A tryptophan sits on a strand of the ribosomal silencing factor RsfS from Veillonella, offering a binder its broad aromatic ring. The site around it mixes leucines, acidic side chains and a helix bearing a phenylalanine and a tyrosine.

The target: MKEKQDIKKITLALAQAGFDKKGTDIEIMDLEGLSSLADYFVLVSASNVKQAQSIADEIEDKGAEEGVTVLHREGYHEGEWILLDFGDIICHVFGGKETRTFYGLEQLWSDAARVEFVGA

The starting design, a 92-residue helical minibinder: SEAEDRARADEIRAALRIVAHLLRKLLAGDPGLMSEEQARRVMGGFARIVRELKEGARTLPAREELDRMGRRSEEMIERYRRLHRAAMEAAR

Predicted starting complex, target first:
Amino acid sequence: MKEKQDIKKITLALAQAGFDKKGTDIEIMDLEGLSSLADYFVLVSASNVKQAQSIADEIEDKGAEEGVTVLHREGYHEGEWILLDFGDIICHVFGGKETRTFYGLEQLWSDAARVEFVGA
Amino acid sequence: SEAEDRARADEIRAALRIVAHLLRKLLAGDPGLMSEEQARRVMGGFARIVRELKEGARTLPAREELDRMGRRSEEMIERYRRLHRAAMEAAR
């Protein structure tokens, strides 16, 4: 229970890092009881590849501040869909709305509860 | 243009690597979901497609083929959704 609450706090911090770099359409999905992939997914949209890379960099830096490291990273150079896997948290940064819509992660995990995020 | 087609091929390849990573994690967390042999065949299929898109010594895929690979990526995500639901139901 304490570990789950700590993971949720870290997840919110990672989402805030995305918001701080002007990420949009930020969604947090709670996968507990639905998938062994992670406890949470964080989805962030960027307007272009360079912004997506900047968002991913900030998320990774925030993770290090929170004591979590990226275990696996994909798609950074292409910047259309960047995956940052922290183990219990997986962050998805999309360089364009077309790619986000095309792969439809929100629809794929439509059963997942959404964690409320209000950027500050 | 040729630059645009290369960028699209790179995009599809990266997306397939992401999907393959997610499947690898799912199978590791749900070892009864499919046999090791089935998992190896599925993962090998991803690796072959990714390799075909990366090997620029061959001609770039035609625009029509790139579109098919994009649709195939979506189909693989839909397959992961079904496998994910099966794993969730088995955990109950």
């Amino acid at each position: 229970m304490k570990e789950k609450q700590d993971i949720k706090k870290i997840t919110l911090a990672l989402a805030q890092a995305g918001f701080d770099k002007k990420g949009t359409d930020i969604e947090i999905m709670d996968l507990e009881g639905l998938s062994s992939l992670a406890d949470y997914f964080v989805l962030v949209s960027a307007s272009n590849v360079k912004q997506a890379q900047s968002i991913a960099d900030e998320i990774e830096d925030k993770g290090a501040e929170e004591g979590v490291t990226v275990l696996h990273r994909e798609g950074y150079h292409e910047g259309e869909w960047i995956l940052l896997d922290f183990g219990d948290i997986i962050c998805h940064v999309f360089g364009g709305k077309e790619t986000r819509t095309f792969y439809g992660l929100e629809q794929l995990w439509s059963d997942a509860a959404r964690v409320e995020f209000v950027g500050a | 243009s040729e630059a645009e087609d290369r960028a699209r091929a790179d995009e599809i390849r990266a997306a397939l690597r992401i999907v393959a990573h997610l499947l690898r994690k799912l199978l590791a967390g749900d070892p009864g979901l499919m046999s090791e042999e089935q998992a190896r065949r599925v993962m090998g299929g991803f690796a072959r497609i990714v390799r075909e898109l990366k090997e620029g010594a061959r001609t770039l895929p035609a625009r029509e083929e790139l579109d098919r690979m994009g649709r195939r990526s979506e189909e693989m995500i839909e397959r992961y959704r079904r496998l994910h639901r099966a794993a969730m139901e088995a955990a109950r």

All structures and binding outcomes here are computer predictions, not measurements.

At the start, the binder's first helix lays Ala15, Ile18 and Val19 against that tryptophan, target Trp81, while His21 and Lys25 pair with target Asp85. Its third helix meets target Phe102, Tyr103, Leu108 and Trp109. Throughout, residues belong to the binder unless marked as the target's.

## Mutant 1: Ala15 and Ile77

Changing alanine 15 to histidine and isoleucine 77 to leucine is predicted to be beneficial. Like the alanine, His15 rests on target Trp81 and Tyr103, but its polar ring also reaches target Glu80 and hydrogen bonds to the tyrosine. Position 77 moves from target Tyr103 to Leu108, and His84 loses its hold on target Trp109. Either change could supply the gain, and both are kept.

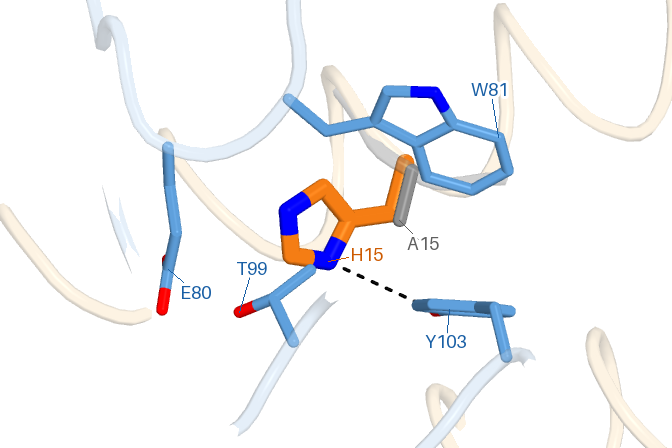
Alanine 15 to histidine beside target Glu80, Trp81 and Tyr103, with the old side chain gray, the new one orange and target residues blue. Each close-up shows one of several predicted models, with close polar atoms joined by dashes; the text follows the consensus of the predictions, so the two can differ.

## Mutant 2: Ile18 and Lys25

Isoleucine 18 to leucine with lysine 25 to glutamate is predicted to be strongly deleterious. No reliable complex emerges, leaving only the old contacts to reason from. Ile18 lies against target Glu74, Trp81 and Leu83. Lys25 forms a salt bridge with target Asp85 and hydrogen bonds to the backbone of target Leu37 and Gly87. A glutamate would probably repel that aspartate, though reshaping position 18 may also hurt.

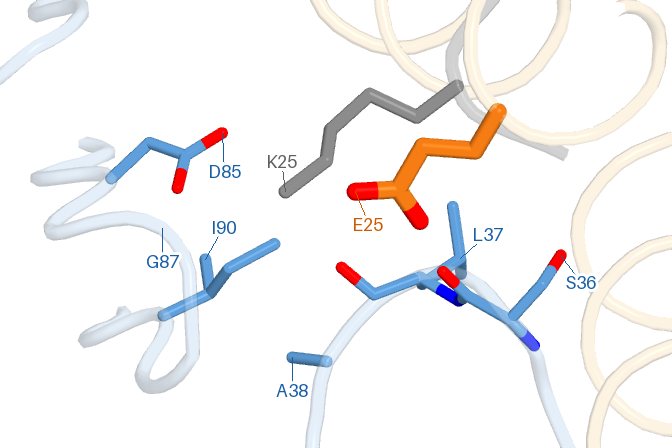
Lysine 25 to glutamate, overlaid on the earlier pose, with target Leu37, Asp85 and Gly87.

## Mutant 3: Asp30 and Glu74

The prediction for aspartate 30 to glutamate plus glutamate 74 to methionine is beneficial. Position 30 gives up its hydrogen bond to target Ser36. Met74 keeps target Tyr103 but leaves target Phe102, and Met88 picks up target Gly33. Removing a charge beside aromatic rings may help, although neither change is tested alone. Both carry forward.

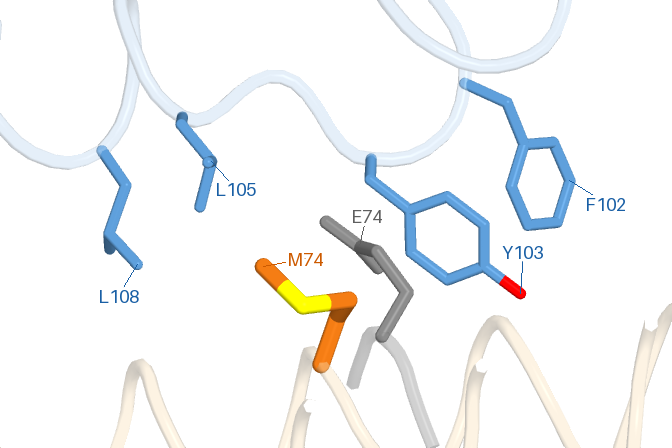
Glutamate 74 to methionine, with target Phe102, Tyr103 and Leu108.

## Mutant 4: Ile18 and Glu78

Isoleucine 18 to tryptophan and glutamate 78 to phenylalanine together are predicted to be severely deleterious. The binder can no longer be placed with confidence. Ile18 already fits against target Trp81 and Leu83, so an indole may be too large there. The effect of replacing Glu78, which touches target Leu108, cannot be separated out.

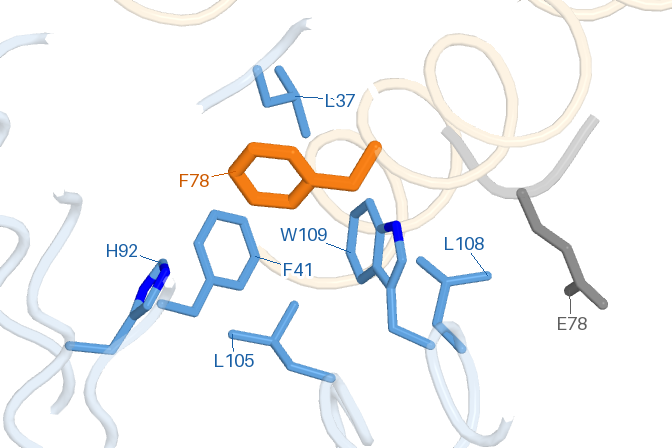
Glutamate 78 to phenylalanine, overlaid on the earlier pose, with target Leu37, Leu108 and Trp109.

## Mutant 5: Asp10 and Gly29

A strongly deleterious effect is predicted for aspartate 10 to asparagine with glycine 29 to leucine. The original residues only graze the target, at its Glu78 and Ser36 respectively. The mutant docks differently, with Leu29 on target Phe102 and Asn10 lacking a lasting partner. Glycine allows backbone angles that leucine disfavors, so an altered loop is one possible cause.

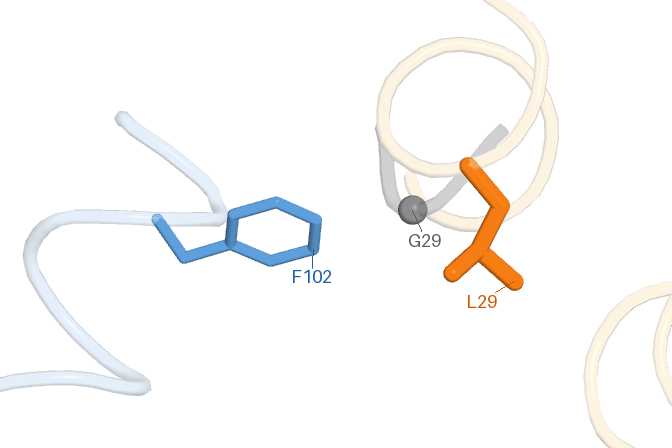
Glycine 29 to leucine near target Phe102, with the old binder overlaid on the new pose.

## Mutant 6: Val19 and Arg71

Valine 19 to isoleucine, paired with arginine 71 to glutamate, is predicted to be highly deleterious. Beforehand, Val19 sits on target Trp81 and Arg71 on target Phe102; afterward, there is no trustworthy arrangement to inspect. The extra carbon may crowd the tryptophan, or the new negative charge may suit this acidic target poorly.

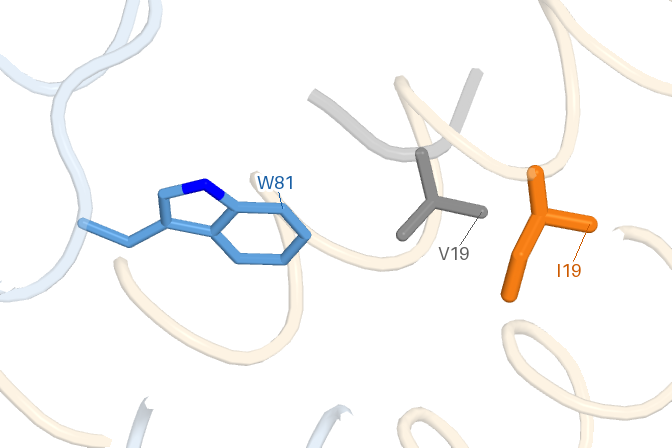
Valine 19 to isoleucine, overlaid on the earlier pose, with target Trp81.

## Mutant 7: Ala14 and Arg17

Changing alanine 14 to serine and arginine 17 to tyrosine is predicted to be deleterious. Ser14 stays against target Glu78. Tyr17 still touches target Glu74 but cannot reproduce the arginine's salt bridge to it. That lost charge pair is a plausible cost, which a new hydrogen bond from Glu30 to target Ser36 apparently does not cover.

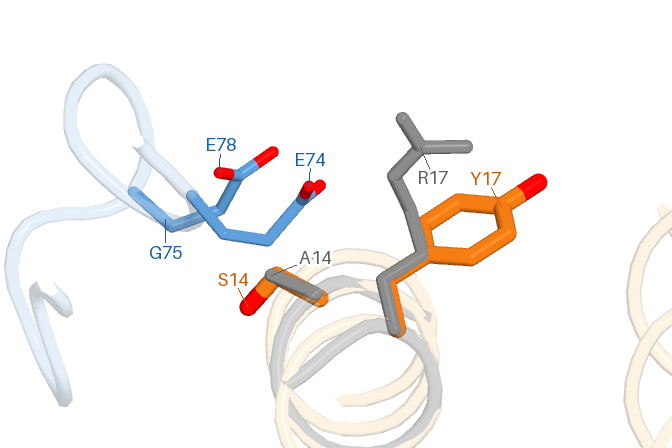
Alanine 14 to serine and arginine 17 to tyrosine, with target Glu74, Gly75 and Glu78.

## Mutant 8: Gly70 and Glu78

With glycine 70 to leucine and glutamate 78 to phenylalanine, the prediction is strongly deleterious. Position 70 goes from brushing target Phe102 and Tyr103 to resting on target Leu108. Phe78 leaves that leucine for target Leu37, Phe41, Trp81, Leu83 and His92, while Leu77 and Met88 lose their partners. An aromatic ring suits such a patch, but it may be competing for surface the first helix uses.

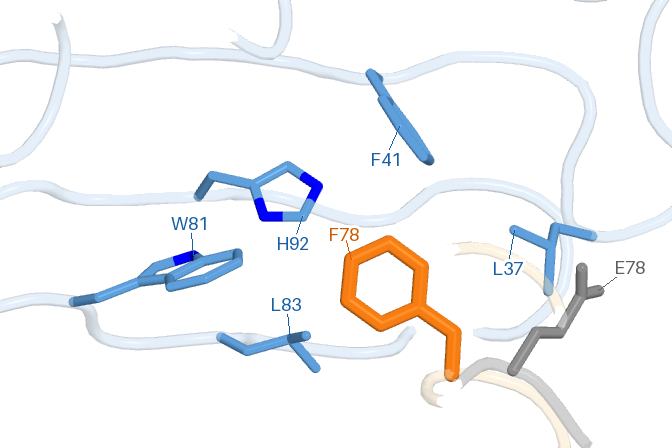
Glutamate 78 to phenylalanine among target Leu37, Phe41 and Trp81, with the old binder overlaid on the new pose.

## Mutant 9: Asp10 and Arg81

Aspartate 10 to histidine plus arginine 81 to methionine is predicted to be severely deleterious. The model finds no dependable binding mode. Asp10 only skims target Glu78, whereas Arg81 lies along target Leu108 and Trp109 and forms a salt bridge with target Asp111. Methionine can mimic arginine's greasy stem but not its charge, making that change the likelier suspect.

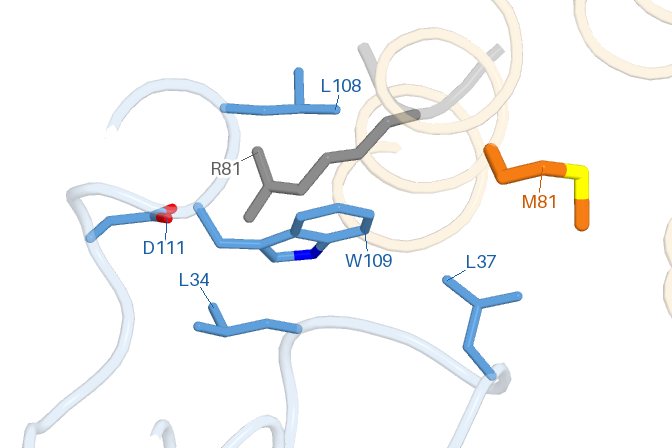
Arginine 81 to methionine, overlaid on the earlier pose, with target Leu108, Trp109 and Asp111.

## Mutant 10: His15 and Gly56

Histidine 15 to alanine, a reversion, together with glycine 56 to alanine is predicted to be beneficial. Ala15 keeps target Trp81 and Tyr103 but loses the histidine's hydrogen bonds to target Glu80 and Tyr103. Position 56 has no consistent target contact either way, though alanine may steady the second helix.

The binder also shifts. Arg71, Met74 and Leu77 on the third helix release target Phe102, Tyr103 and Leu108, and the second helix now lies along that surface. Since histidine arrived in one favorable pair and leaves in another, its value may depend on the pose. This becomes the best design so far.

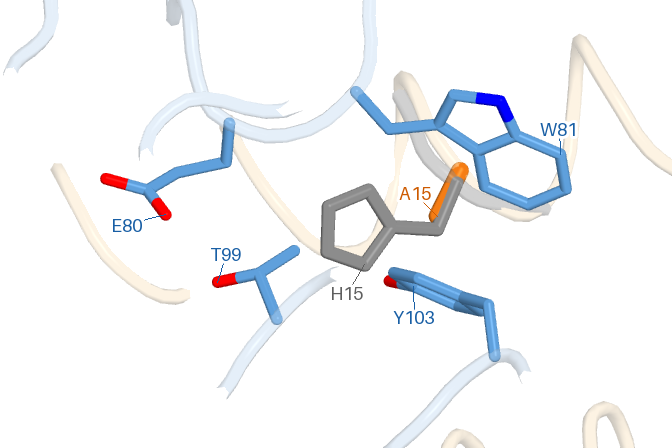
Histidine 15 to alanine, with target Glu80, Trp81 and Tyr103.

## Mutant 11: Glu11 and Arg48

Glutamate 11 to serine with arginine 48 to methionine is predicted to be neutral. Ser11 still touches target Glu80, without the opposition of like charges. Met48 loses the arginine's hydrogen bonds to the backbone of target Phe102 and Tyr103. A gain and a loss may cancel, or neither may matter much. The pair is not kept.

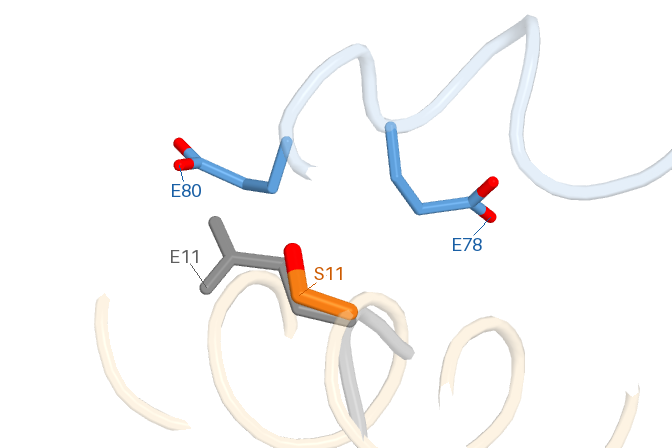
Glutamate 11 to serine, with target Glu78 and Glu80.

## Mutant 12: Leu22 and Glu30

For leucine 22 to serine and glutamate 30 to valine, the predicted effect is highly deleterious. No convincing complex forms. Glu30 makes only glancing contact with target Ser36, while Leu22 presses against target Leu83. A small polar serine would leave that hydrophobic surface poorly covered, which seems the better explanation.

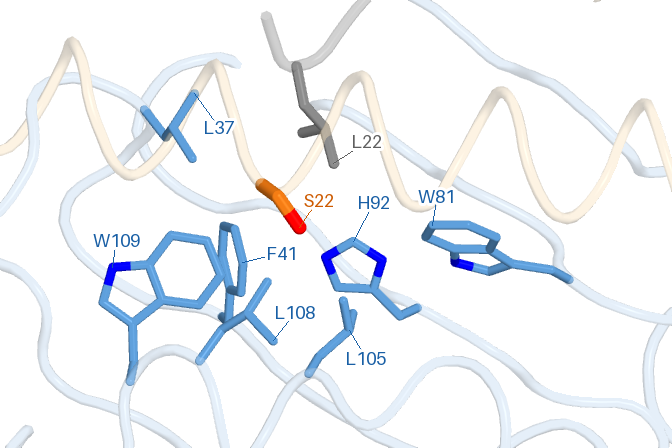
Leucine 22 to serine, overlaid on the earlier pose, with target Leu37, Phe41 and Trp81.

## Mutant 13: Glu11 and Ile18

Changing glutamate 11 to lysine and isoleucine 18 to methionine is predicted to be deleterious. Lys11 turns a repulsion into a salt bridge with target Glu80, and Met18 retains target Glu74, Trp81 and Leu83. However, Ala15 comes off target Trp81 and Leu53 off target Phe102. Perhaps flexible methionine seats the helix less well than branched isoleucine, outweighing the new charge pair.

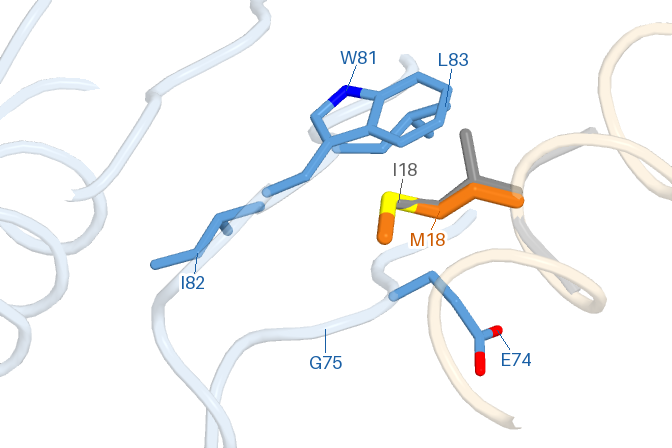
Isoleucine 18 to methionine, with target Glu74, Trp81 and Leu83.

## Mutant 14: Ala14 and Met34

A neutral result is predicted for alanine 14 to tyrosine with methionine 34 to valine. Tyr14 keeps target Glu78 and adds target Gly75, while position 34 remains at the fringe of target Leu34. Elsewhere, contacts are both gained and lost. Position 14 seems to have room for a ring, but neither change is retained.

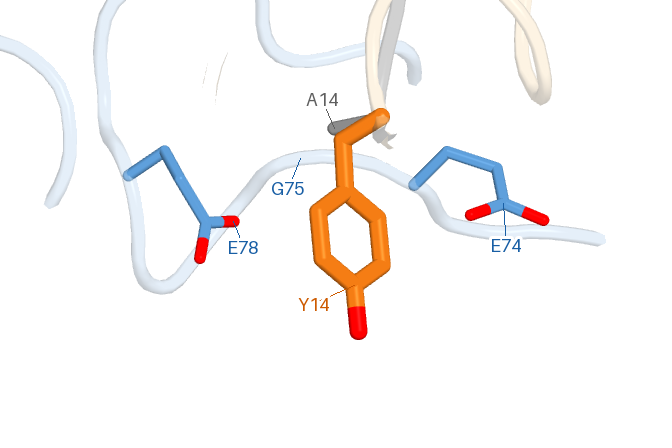
Alanine 14 to tyrosine, with target Glu74, Gly75 and Glu78.

## Mutant 15: Gln38 and Gly45

Glutamine 38 to phenylalanine plus glycine 45 to leucine is predicted to be neutral. Phe38 trades a hydrogen bond to the backbone of target Leu108 for packing against target Leu34 and Leu108. Leu45 reaches target Gly104, Leu105 and Leu108. Meanwhile Arg41, Val42 and Phe46 lose contacts, so the added bulk may simply displace existing packing. The best design so far stands.

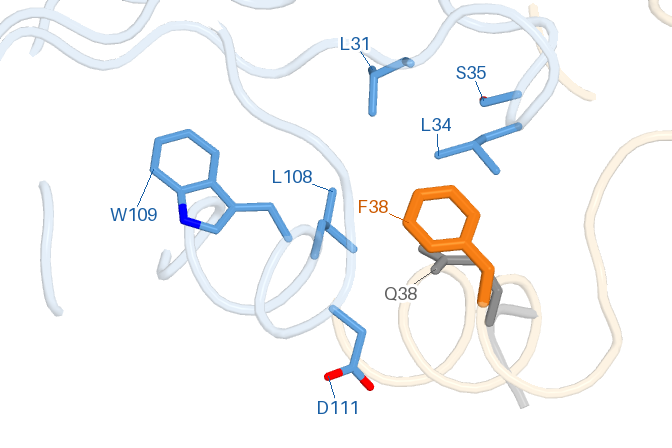
Glutamine 38 to phenylalanine, with target Leu34, Leu108 and Trp109.

## Mutant 16: Glu30 and Gln38

Shortening glutamate 30 to aspartate and glutamine 38 to asparagine comes out neutral in the prediction. Either acid at position 30 just brushes target Ser36. Asn38 loses the hydrogen bond to the backbone of target Leu108, again suggesting that this bond is dispensable. Neither change is adopted.

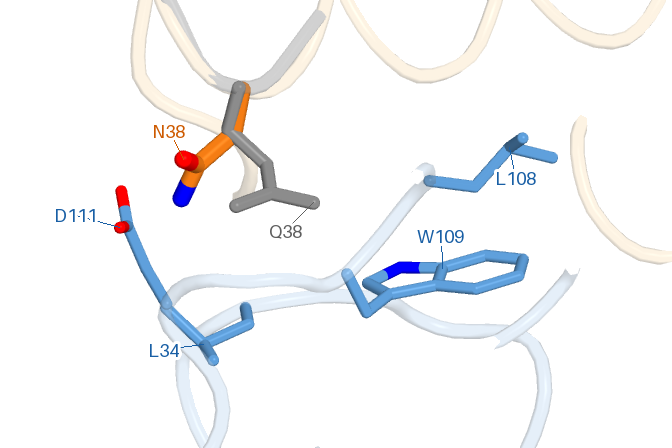
Glutamine 38 to asparagine, with target Leu34, Leu108 and Asp111.

## Mutant 17: Arg17 and Leu22

Arginine 17 to methionine with leucine 22 to arginine is predicted to be strongly deleterious. Met17 lets go of target Glu74, and Arg22 moves from target Leu83 to Ile90. The binder slides, and Lys25 and Leu26 part from target Leu37. A charge on the helix's hydrophobic face probably disrupts it, and losing Arg17 may add to the cost.

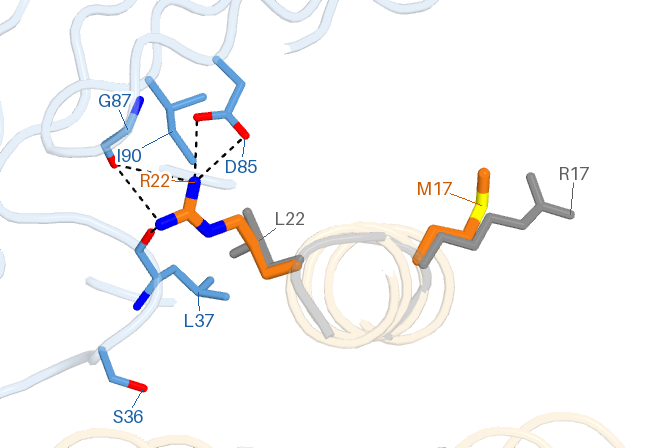
Leucine 22 to arginine and arginine 17 to methionine, with target Leu37, Asp85 and Ile90 and the old binder overlaid on the new pose.

## Mutant 18: Val19 and His21

The prediction for valine 19 to arginine and histidine 21 to methionine is severely deleterious. Arg19 still meets target Trp81, and Met21 still meets target His72 and Leu83, but the histidine's hydrogen bond to target Asp85 is gone. Lys25 also loses its backbone hydrogen bonds, and Ala15 leaves target Trp81. Both crowding at the tryptophan and a weakened polar network could contribute.

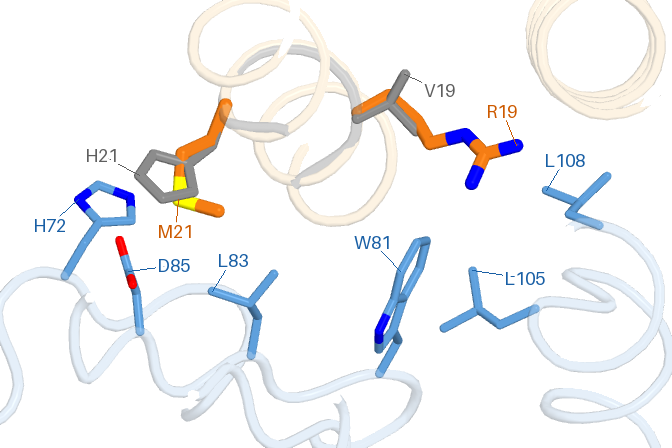
Histidine 21 to methionine and valine 19 to arginine, with target His72, Trp81, Leu83 and Asp85.

## Mutant 19: Ala15 and Leu22

Changing alanine 15 to valine and leucine 22 to tyrosine is predicted to be deleterious. Val15 keeps the alanine's partners, while Tyr22 leaves target Leu83 for target Leu37, Phe41 and His92. Val19 loses target Trp81, and Phe46 loses target Leu108 and Trp109, as though the larger side chains prop the interface open.

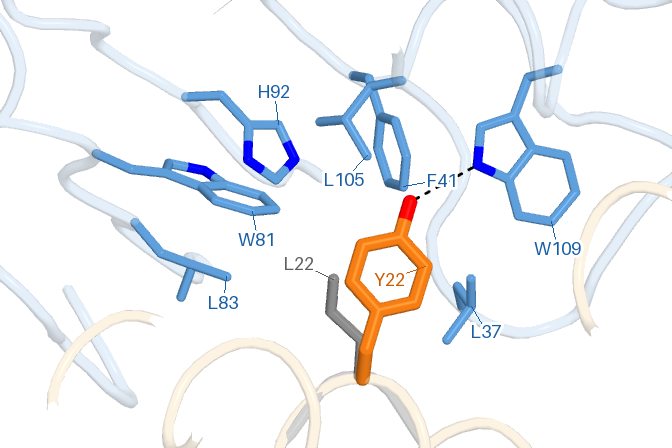
Leucine 22 to tyrosine, with target Leu37, Phe41, Leu83 and His92.

## What the predictions favor

The best design overall is mutant 10, predicted to bind far better than the start. It carries aspartate 30 to glutamate, glycine 56 to alanine, glutamate 74 to methionine and isoleucine 77 to leucine.

Its sequence: SEAEDRARADEIRAALRIVAHLLRKLLAGEPGLMSEEQARRVMGGFARIVRELKEAARTLPAREELDRMGRRSMEMLERYRRLHRAAMEAAR

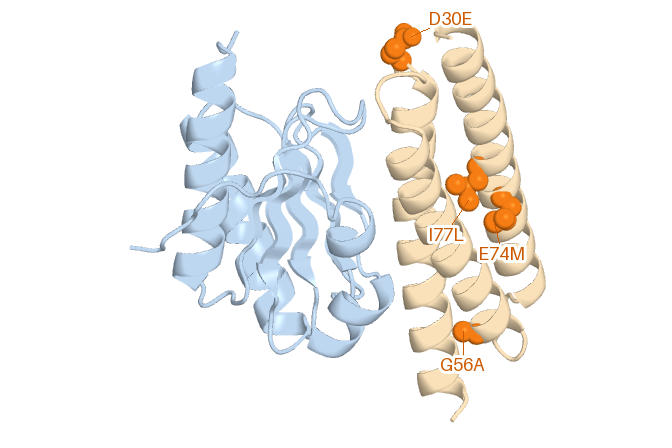
The final complex, with the target pale blue, the binder pale orange and side chains that differ from the start as orange spheres.

Because changes come in pairs, preferences at single positions are inferences. The predictions favor a helix with compact hydrophobic side chains over target Trp81 and Leu83: Ala15, Ile18, Val19 and Leu22, followed by Leu26 on target Leu37. Alongside, they favor partners for the target's acids, with Arg17 near target Glu74 and both His21 and Lys25 on target Asp85.

A further helix covers target Phe102, Tyr103, Leu108 and Trp109, here through the hydrophobic Val42, Phe46, Ile49 and Leu53, with Arg41 pairing with target Asp111. Positions 11, 14, 34, 38, 45 and 48 appear more forgiving. The predictions argue against extra bulk at 18, 19 or 22, a polar or charged residue at 22, and removing the partners of target Asp85. New contacts seem to buy little when they unseat those already in place.